# Nanobody variants at the interface with an RNA-binding protein

Target sequence, from an RNA-binding protein: MDDKIEKVRVDKWLWWTRFYKTRSLSAKMISSGVVRLNSRRVRKPSAEITIDDVLTLRHGKVVRVIKVLSLEEGRKSYDKAKKMYEDIEQIK

Starting nanobody, numbered sequentially along the chain: EVQLVESGGGLVQPGRSLTLSCAASGFTISNFLLGWYRQAPGKQRELVAAIIFSNKQYADSVKGRFTISRDNAKNSIYLQMNSLRPEDTALYYCAADGLFSLDEYWGQGTQVTVSS

Here is the predicted structure of the unmutated complex.
Amino acid sequence: MDDKIEKVRVDKWLWWTRFYKTRSLSAKMISSGVVRLNSRRVRKPSAEITIDDVLTLRHGKVVRVIKVLSLEEGRKSYDKAKKMYEDIEQIK
Amino acid sequence: EVQLVESGGGLVQPGRSLTLSCAASGFTISNFLLGWYRQAPGKQRELVAAIIFSNKQYADSVKGRFTISRDNAKNSIYLQMNSLRPEDTALYYCAADGLFSLDEYWGQGTQVTVSS
Repeated sequence: MDDKIEKVRVDKWLWWTRFYKTRSLSAKMISSGVVRLNSRRVRKPSAEITIDDVLTLRHGKVVRVIKVLSLEEGRKSYDKAKKMYEDIEQIK
Repeated sequence: EVQLVESGGGLVQPGRSLTLSCAASGFTISNFLLGWYRQAPGKQRELVAAIIFSNKQYADSVKGRFTISRDNAKNSIYLQMNSLRPEDTALYYCAADGLFSLDEYWGQGTQVTVSS
């Protein structure tokens, strides 16, 4: 029996996990086209993600490929945030 | 001039294999997300396979049958298509999306037709 799949907005999640400093910046970065969900550019900040989704995003001067591990709400400390995803690759 | 040129399409019988190639010129593929897309008549274009550095992703309908690869030295992208089915019939496009830019380049497409 399948449970309902939990989903969250990508702009919130990127802010919760400290990839972007504010939710507004997160939304701006998504709208500019520098974020990909499962290899497709995402331009709507309201797009939803779930566990095991792969995000590709610009973070500073690098491109990071990460896998979503947790959807726990709320902006996290750095230590908690890094447990919410798995780094797959960085490209500089 | 930036170009992506696909080749290797054709008419094949179900169960056979094809290799698609995509030669890039005017830019280097190394800092791009590279992908193959397809569009059948009357349908929307769909992602078939994508590669970013060593990470590969596939549409569910082609997993286990198709393999994307890249050769940076030849500035080329490949799609190995095994166990072809009639529903794989489509115009196949190569695409490159900049990782550090908003550049997006598309080829003109190569037709793959799977028919007995």

All structures and binding effects described here were predicted by computation, and none was measured.

## CDR2 and the end of CDR3

The first mutant carried A50E in the binder's CDR2, where alanine had only grazed target S39. The change seemed to hurt predicted binding, and the starting design remained the incumbent. The complex could not be modelled with confidence; one possibility was that this position had little room for a longer, charged side chain.

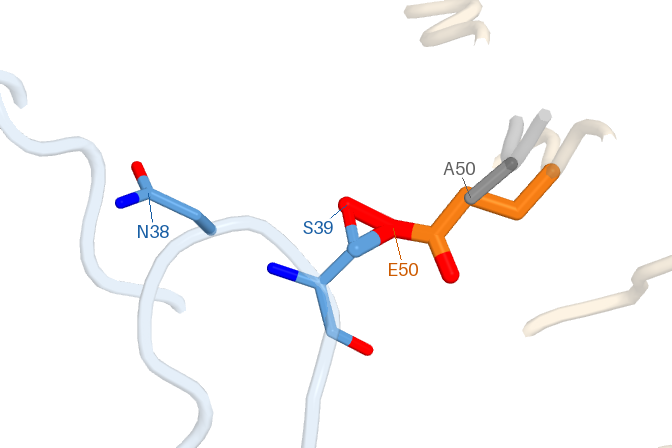
A50E near target N38 and S39, with the old side chain in gray, the new one in orange and target residues in blue. These views use one predicted model apiece and draw its polar contacts as dashes; some don't hold up in repeat predictions, and the text doesn't count them.

E104F replaced a CDR3 glutamate that had no consistent contact with the target. With it applied, predicted binding was greatly enhanced, and this mutant became the incumbent. F104 lay against target R41, whose backbone hydrogen bonding shifted from binder G98 to L102 and D103, while binder Q57 gained contact with target V54. An aromatic face can pair well with arginine, and this probably helped settle the loop around R41.

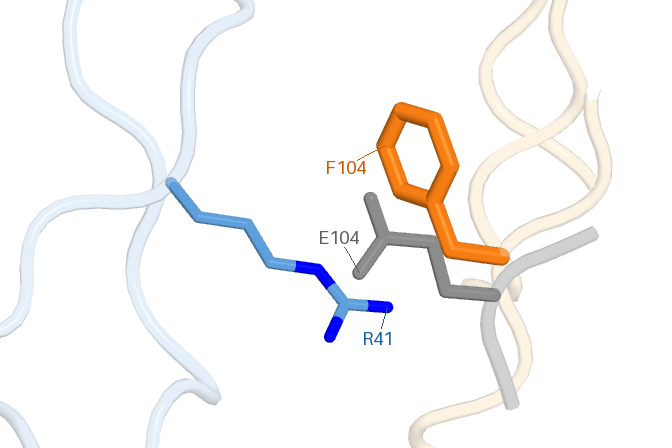
E104F beside target R41.

I52V shortened a CDR2 isoleucine that rested on target V65 and I91. Applied to the incumbent, it was about binding-neutral in the prediction and was not kept. Valine retained only the V65 contact, while binder S54 gained a backbone hydrogen bond to target E89. The loss and gain may have offset each other.

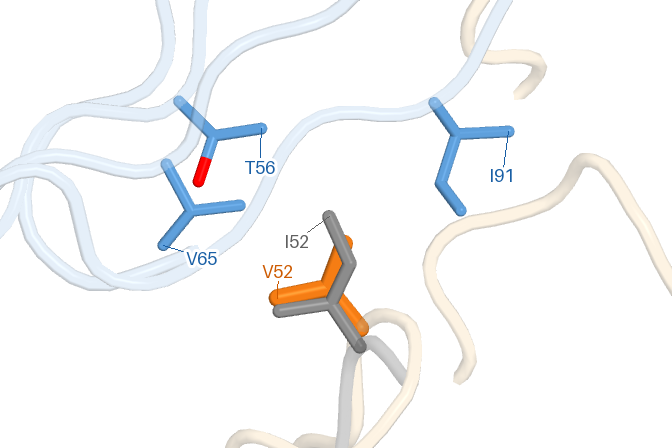
I52V with target T56, V65 and I91.

## Positions facing target S39

L33R put arginine in place of a CDR1 leucine that lay against target S39. The change seemed to hurt predicted binding severely. No reliable binding geometry emerged, but a long cation was plausibly ill suited to the neighborhood of target R36 and R40.

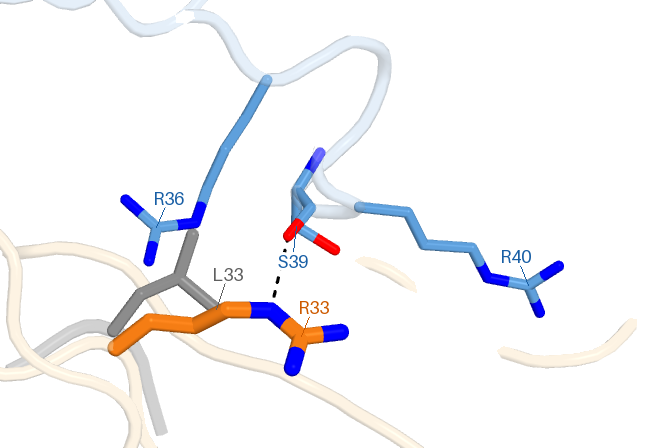
L33R with target R36, S39 and R40.

A50L introduced leucine at the alanine that lightly brushed target S39. With it applied, expected binding was sharply reduced, and the nanobody could not be placed confidently. Since both a charged and a nonpolar replacement had fared poorly, added bulk was the likeliest common cause.

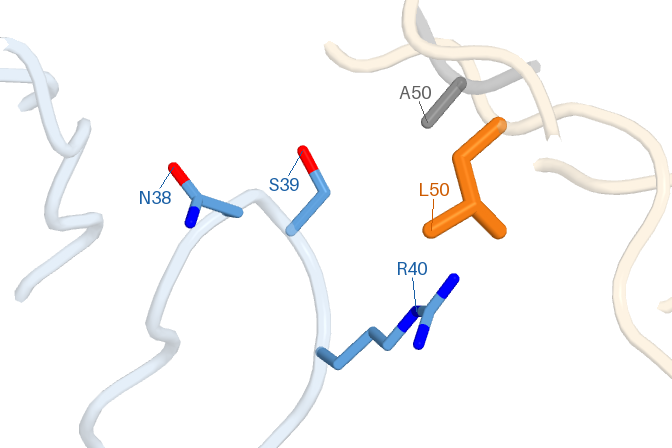
A50L with target N38, S39 and R40.

## The CDR3 loop

S101G removed a serine side chain from a position in marginal contact with target R36 and R41. Applied to the incumbent, it was predicted to disfavor binding strongly. Glycine made the same faint contacts, so these did not explain the result. Its greater backbone freedom may have loosened the loop.

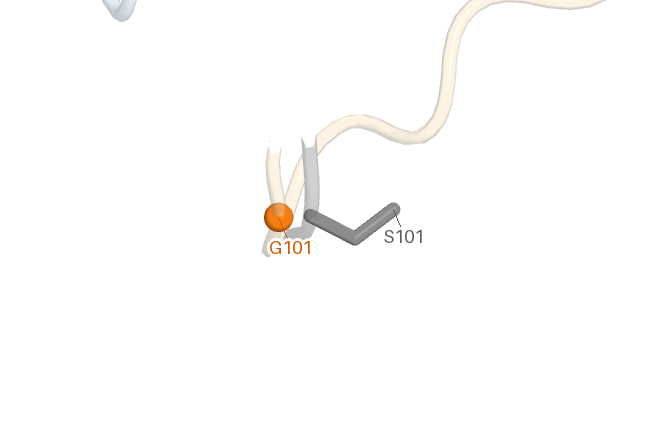
S101G, with no target residue close enough to be drawn.

L99R exchanged a leucine resting on target V63 for arginine. The change seemed to do considerable harm to computed binding. No dependable model of the complex was obtained. A charged group would presumably be costly to bury against this nonpolar surface, particularly with target R36 nearby.

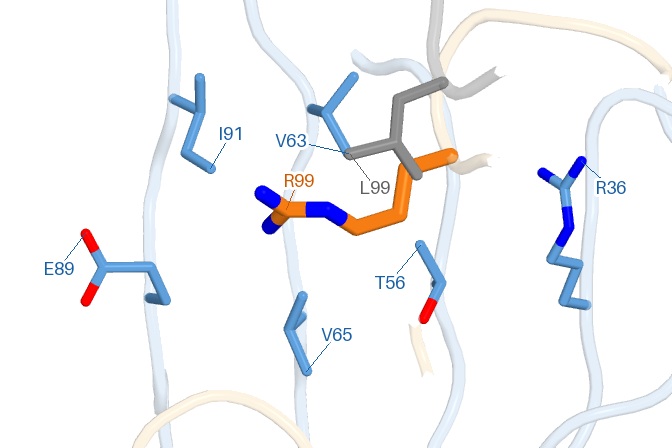
L99R among target R36, T56, V63, V65, E89 and I91.

F100T replaced the phenylalanine that spanned target V62, V63, I91 and K92. With it applied, modelled binding was greatly reduced. Threonine only skimmed target R58, although binder S54 gained a backbone hydrogen bond to target E89. The small polar side chain apparently could not cover the patch that the ring had occupied.

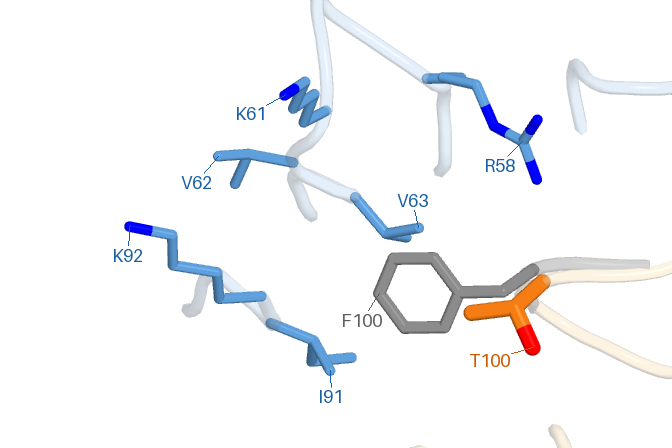
F100T with target R58, K61, V62, V63, I91 and K92.

F100A cut the same side chain, which contacted target V62, V63, I91 and K92, back to a methyl group. Applied to the incumbent, it strongly disfavored predicted binding. The mutant had no confidently modelled position on the target. Together with F100T, this pointed to lost nonpolar surface as the main cost.

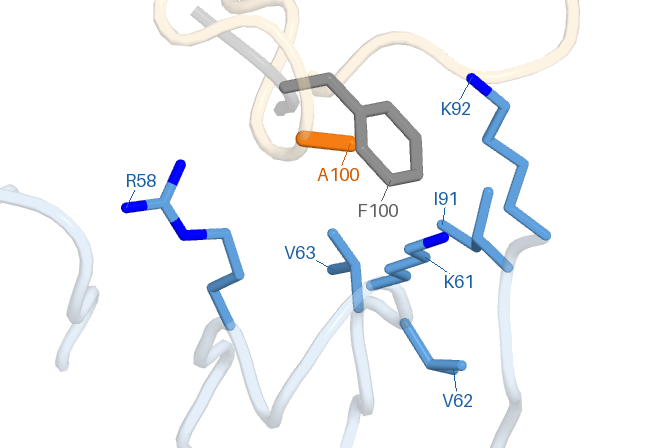
F100A with target R58, K61, V62, V63, I91 and K92.

D97S removed an aspartate that formed salt bridges with target R36 and R41 and also pressed against the latter. The change seemed to hurt badly in the prediction. Serine still hydrogen-bonded to both arginines, but backbone bonds to R41 moved from binder L102 and D103 to G98 and S101. Neutral hydrogen bonds were probably a poor substitute for a negative charge between two cations.

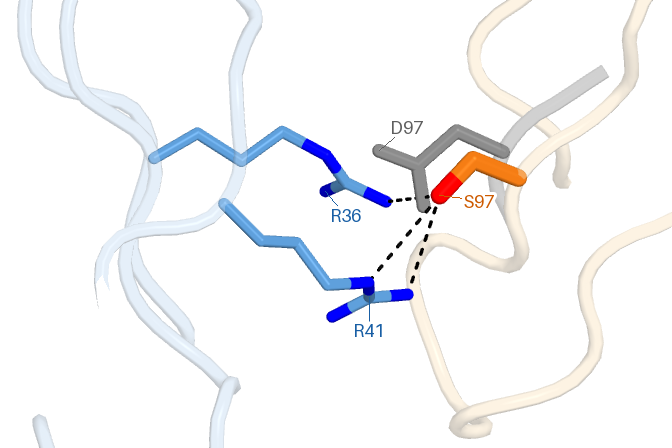
D97S with target R36 and R41.

## Contacts with target E89, S39 and R41

S54D altered a CDR2 serine that hydrogen-bonded to target E89. With it applied, predicted binding was reduced. Aspartate made no persistent contact with the target, probably because it lacked the hydroxyl donor and its charge repelled the glutamate.

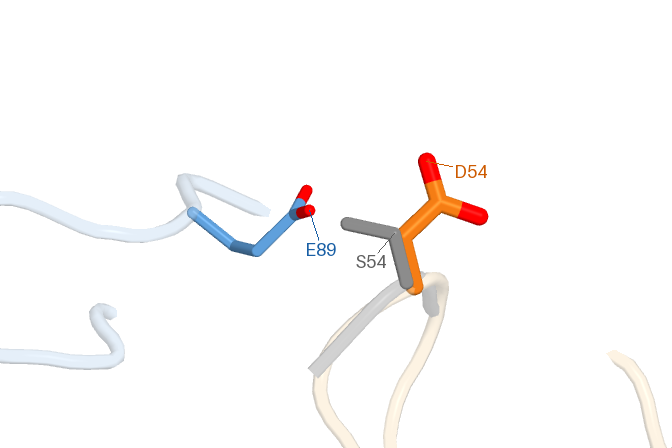
S54D beside target E89.

L33S substituted a small polar residue for the leucine lying on target S39. Applied to the incumbent, it was computed to disfavor binding heavily. Serine scarcely reached target R36, and CDR2 contacts were rearranged: binder I52 traded target V65 for S39, and binder F53 met target V63 and V65. Binder N55 lost contact with target I88, and binder Q57 lost its hydrogen bond to target S39. Taken with L33R, this suggested that leucine's moderate nonpolar bulk helped seat the nanobody.

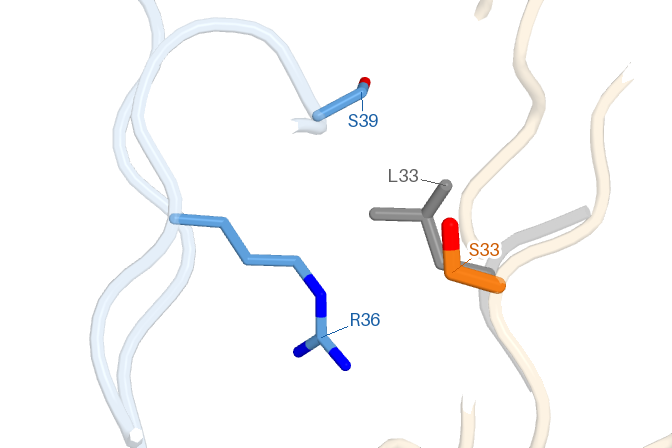
L33S with target R36 and S39.

F104Y added a hydroxyl to the ring resting against target R41. The change seemed to do little to predicted binding, and phenylalanine was retained. Tyrosine made the same contact, consistent with the shared aromatic ring being the useful feature.

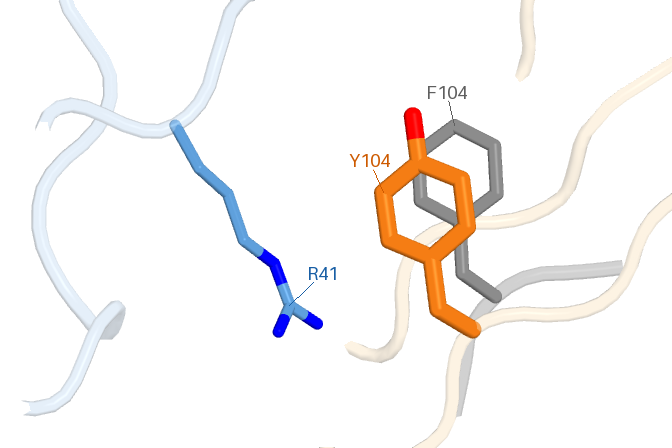
F104Y beside target R41.

L102D changed a CDR3 leucine that made a backbone hydrogen bond to target R41. With it applied, expected binding was much reduced. Aspartate hardly contacted R41, and packing was lost between binder L47, D97 and L99 and target R40, R41 and V63, respectively. Binder N55 gained contact with target V65, and binder S54 and G98 gained backbone bonds to target E89 and R41, respectively. Despite its complementary charge, the acid appeared to disturb how the loop sat.

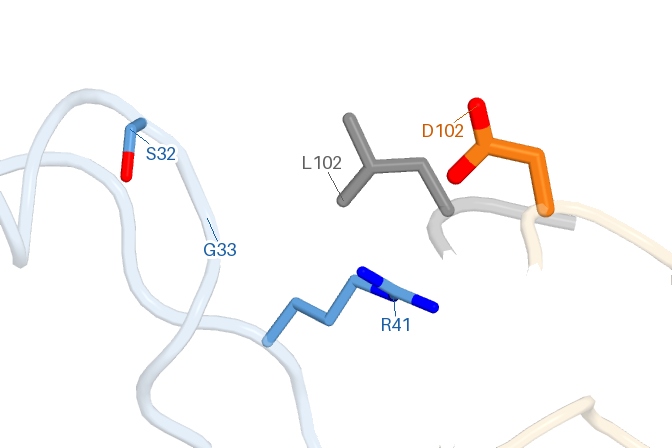
L102D with target S32, G33 and R41.

L102Q placed a neutral amide at the same leucine, with its backbone bond to target R41. Applied to the incumbent, it disfavored modelled binding. Glutamine hydrogen-bonded to R41, but the backbone bonds from binder positions 102 and 103 were gone. Both polar replacements thus suggested that leucine helped position the main chain.

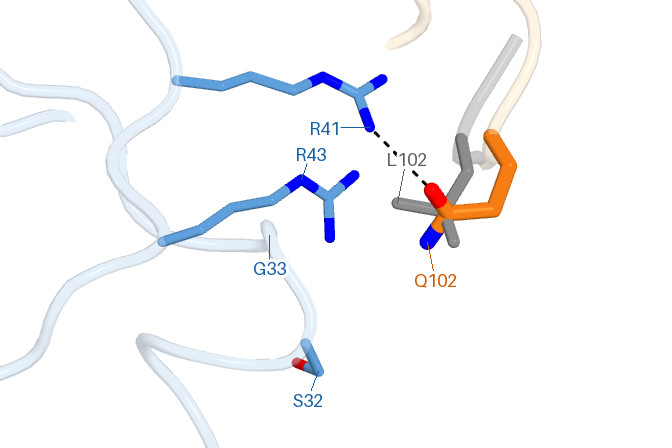
L102Q with target S32, G33, R41 and R43.

## CDR2 and CDR3 around target I91

F53G removed a CDR2 ring that leaned on target I91. The change seemed to help predicted binding, and E104F+F53G became the incumbent. Glycine only brushed target E89 and I91, but binder L99 now reached I91 and binder F100 reached target R58. Removing the ring may have let CDR3 fit more closely.

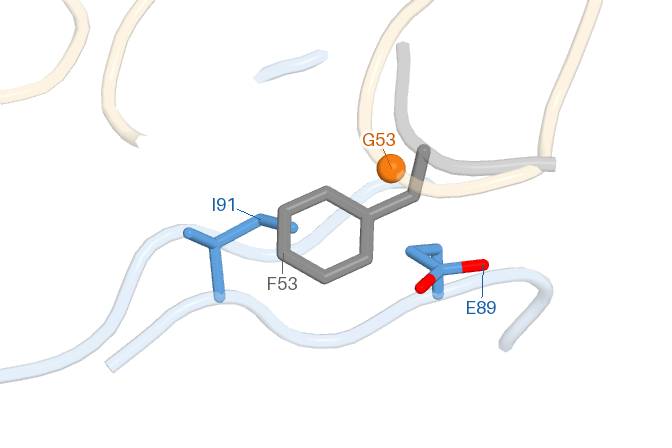
F53G with target E89 and I91.

F100V replaced the phenylalanine that now touched target R58, V62, V63, I91 and K92. With it applied, computed binding was reduced. Valine made only a backbone hydrogen bond to R58, and binder L99 lost target I91, although binder S54 gained a backbone bond to target E89. Like threonine and alanine, valine was probably too short to span the patch.

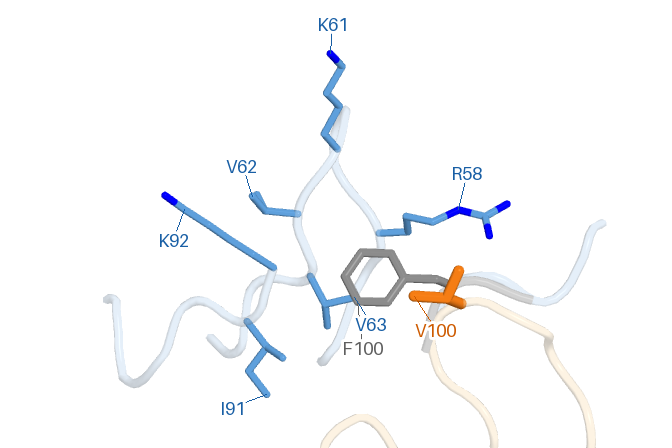
F100V with target R58, K61, V62, V63, I91 and K92.

L99Y enlarged the leucine nestled against target V63 and I91. Applied to the incumbent, it was predicted to disfavor binding. Tyrosine kept both contacts, and binder S54 and Q57 gained backbone-mediated hydrogen bonds to target E89 and S39, respectively, but binder F100 lost I91. Like arginine, tyrosine may have been too large and polar to share this surface with F100.

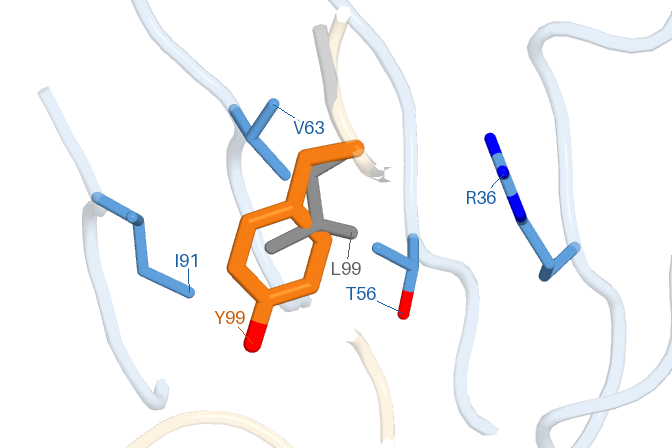
L99Y with target R36, T56, V63 and I91.

I52V was introduced into E104F+F53G, in which the isoleucine still contacted target V65 and I91. The change seemed to help predicted binding and was carried forward. As before, valine kept only V65, and binder S54 gained a backbone hydrogen bond to target E89, so the contacts did not explain the different outcome. The neighboring glycine may have let CDR2 accommodate that bond more easily.

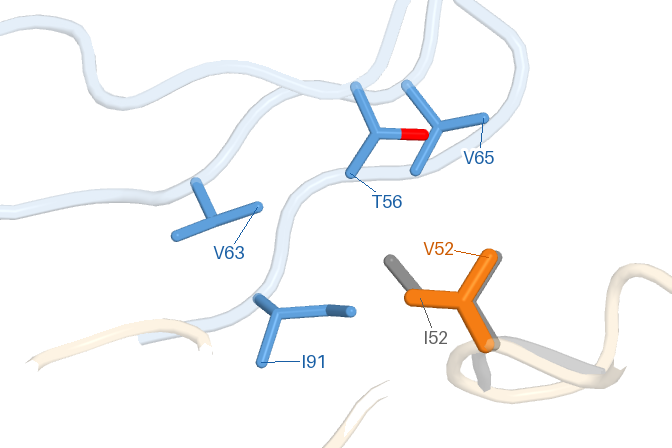
I52V with target T56, V63, V65 and I91.

## The complete interface

The best design overall was I52V+F53G+E104F. Its predicted binding was far better than that of the starting nanobody, and its interface was modelled with confidence.

Final sequence: EVQLVESGGGLVQPGRSLTLSCAASGFTISNFLLGWYRQAPGKQRELVAAIVGSNKQYADSVKGRFTISRDNAKNSIYLQMNSLRPEDTALYYCAADGLFSLDFYWGQGTQVTVSS

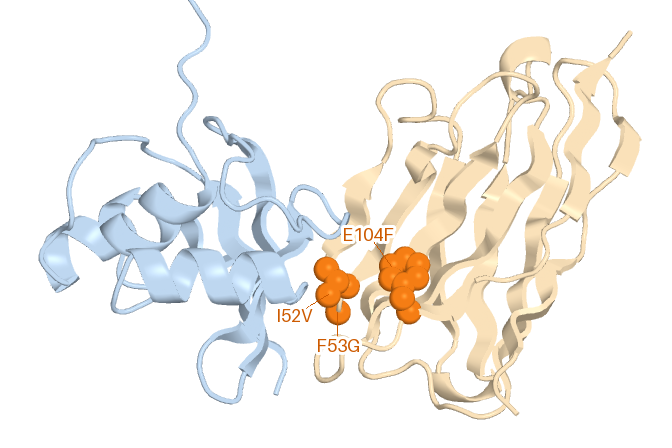
The whole final complex, with the target in pale blue, the binder in pale orange and the side chains that differ from the start as orange spheres.

Around target R36 and R41, the predictions favored a binder with aspartate at 97 to pair with both charges and an aromatic residue at 104, either phenylalanine or tyrosine, to lie against R41. They also favored keeping binder S101 and L102, possibly to shape the loop that supplied backbone hydrogen bonds to these arginines.

On the nonpolar surface of target V62, V63, V65 and I91, they favored leucine at binder position 99 and a full phenylalanine ring at 100. Smaller residues were preferred alongside in CDR2: glycine at 53 and, once that was present, valine at 52. Binder S54 suited target E89 as a hydrogen-bond donor, while binder L33 and the small A50 suited the region around target S39.

The predictions argued against adding bulk at binder position 50, placing arginine at 33 or 99 or tyrosine at 99, shrinking 33 or 100, and removing the charge at 97. They likewise disfavored an acid at 54, glycine at 101 and polar side chains at 102.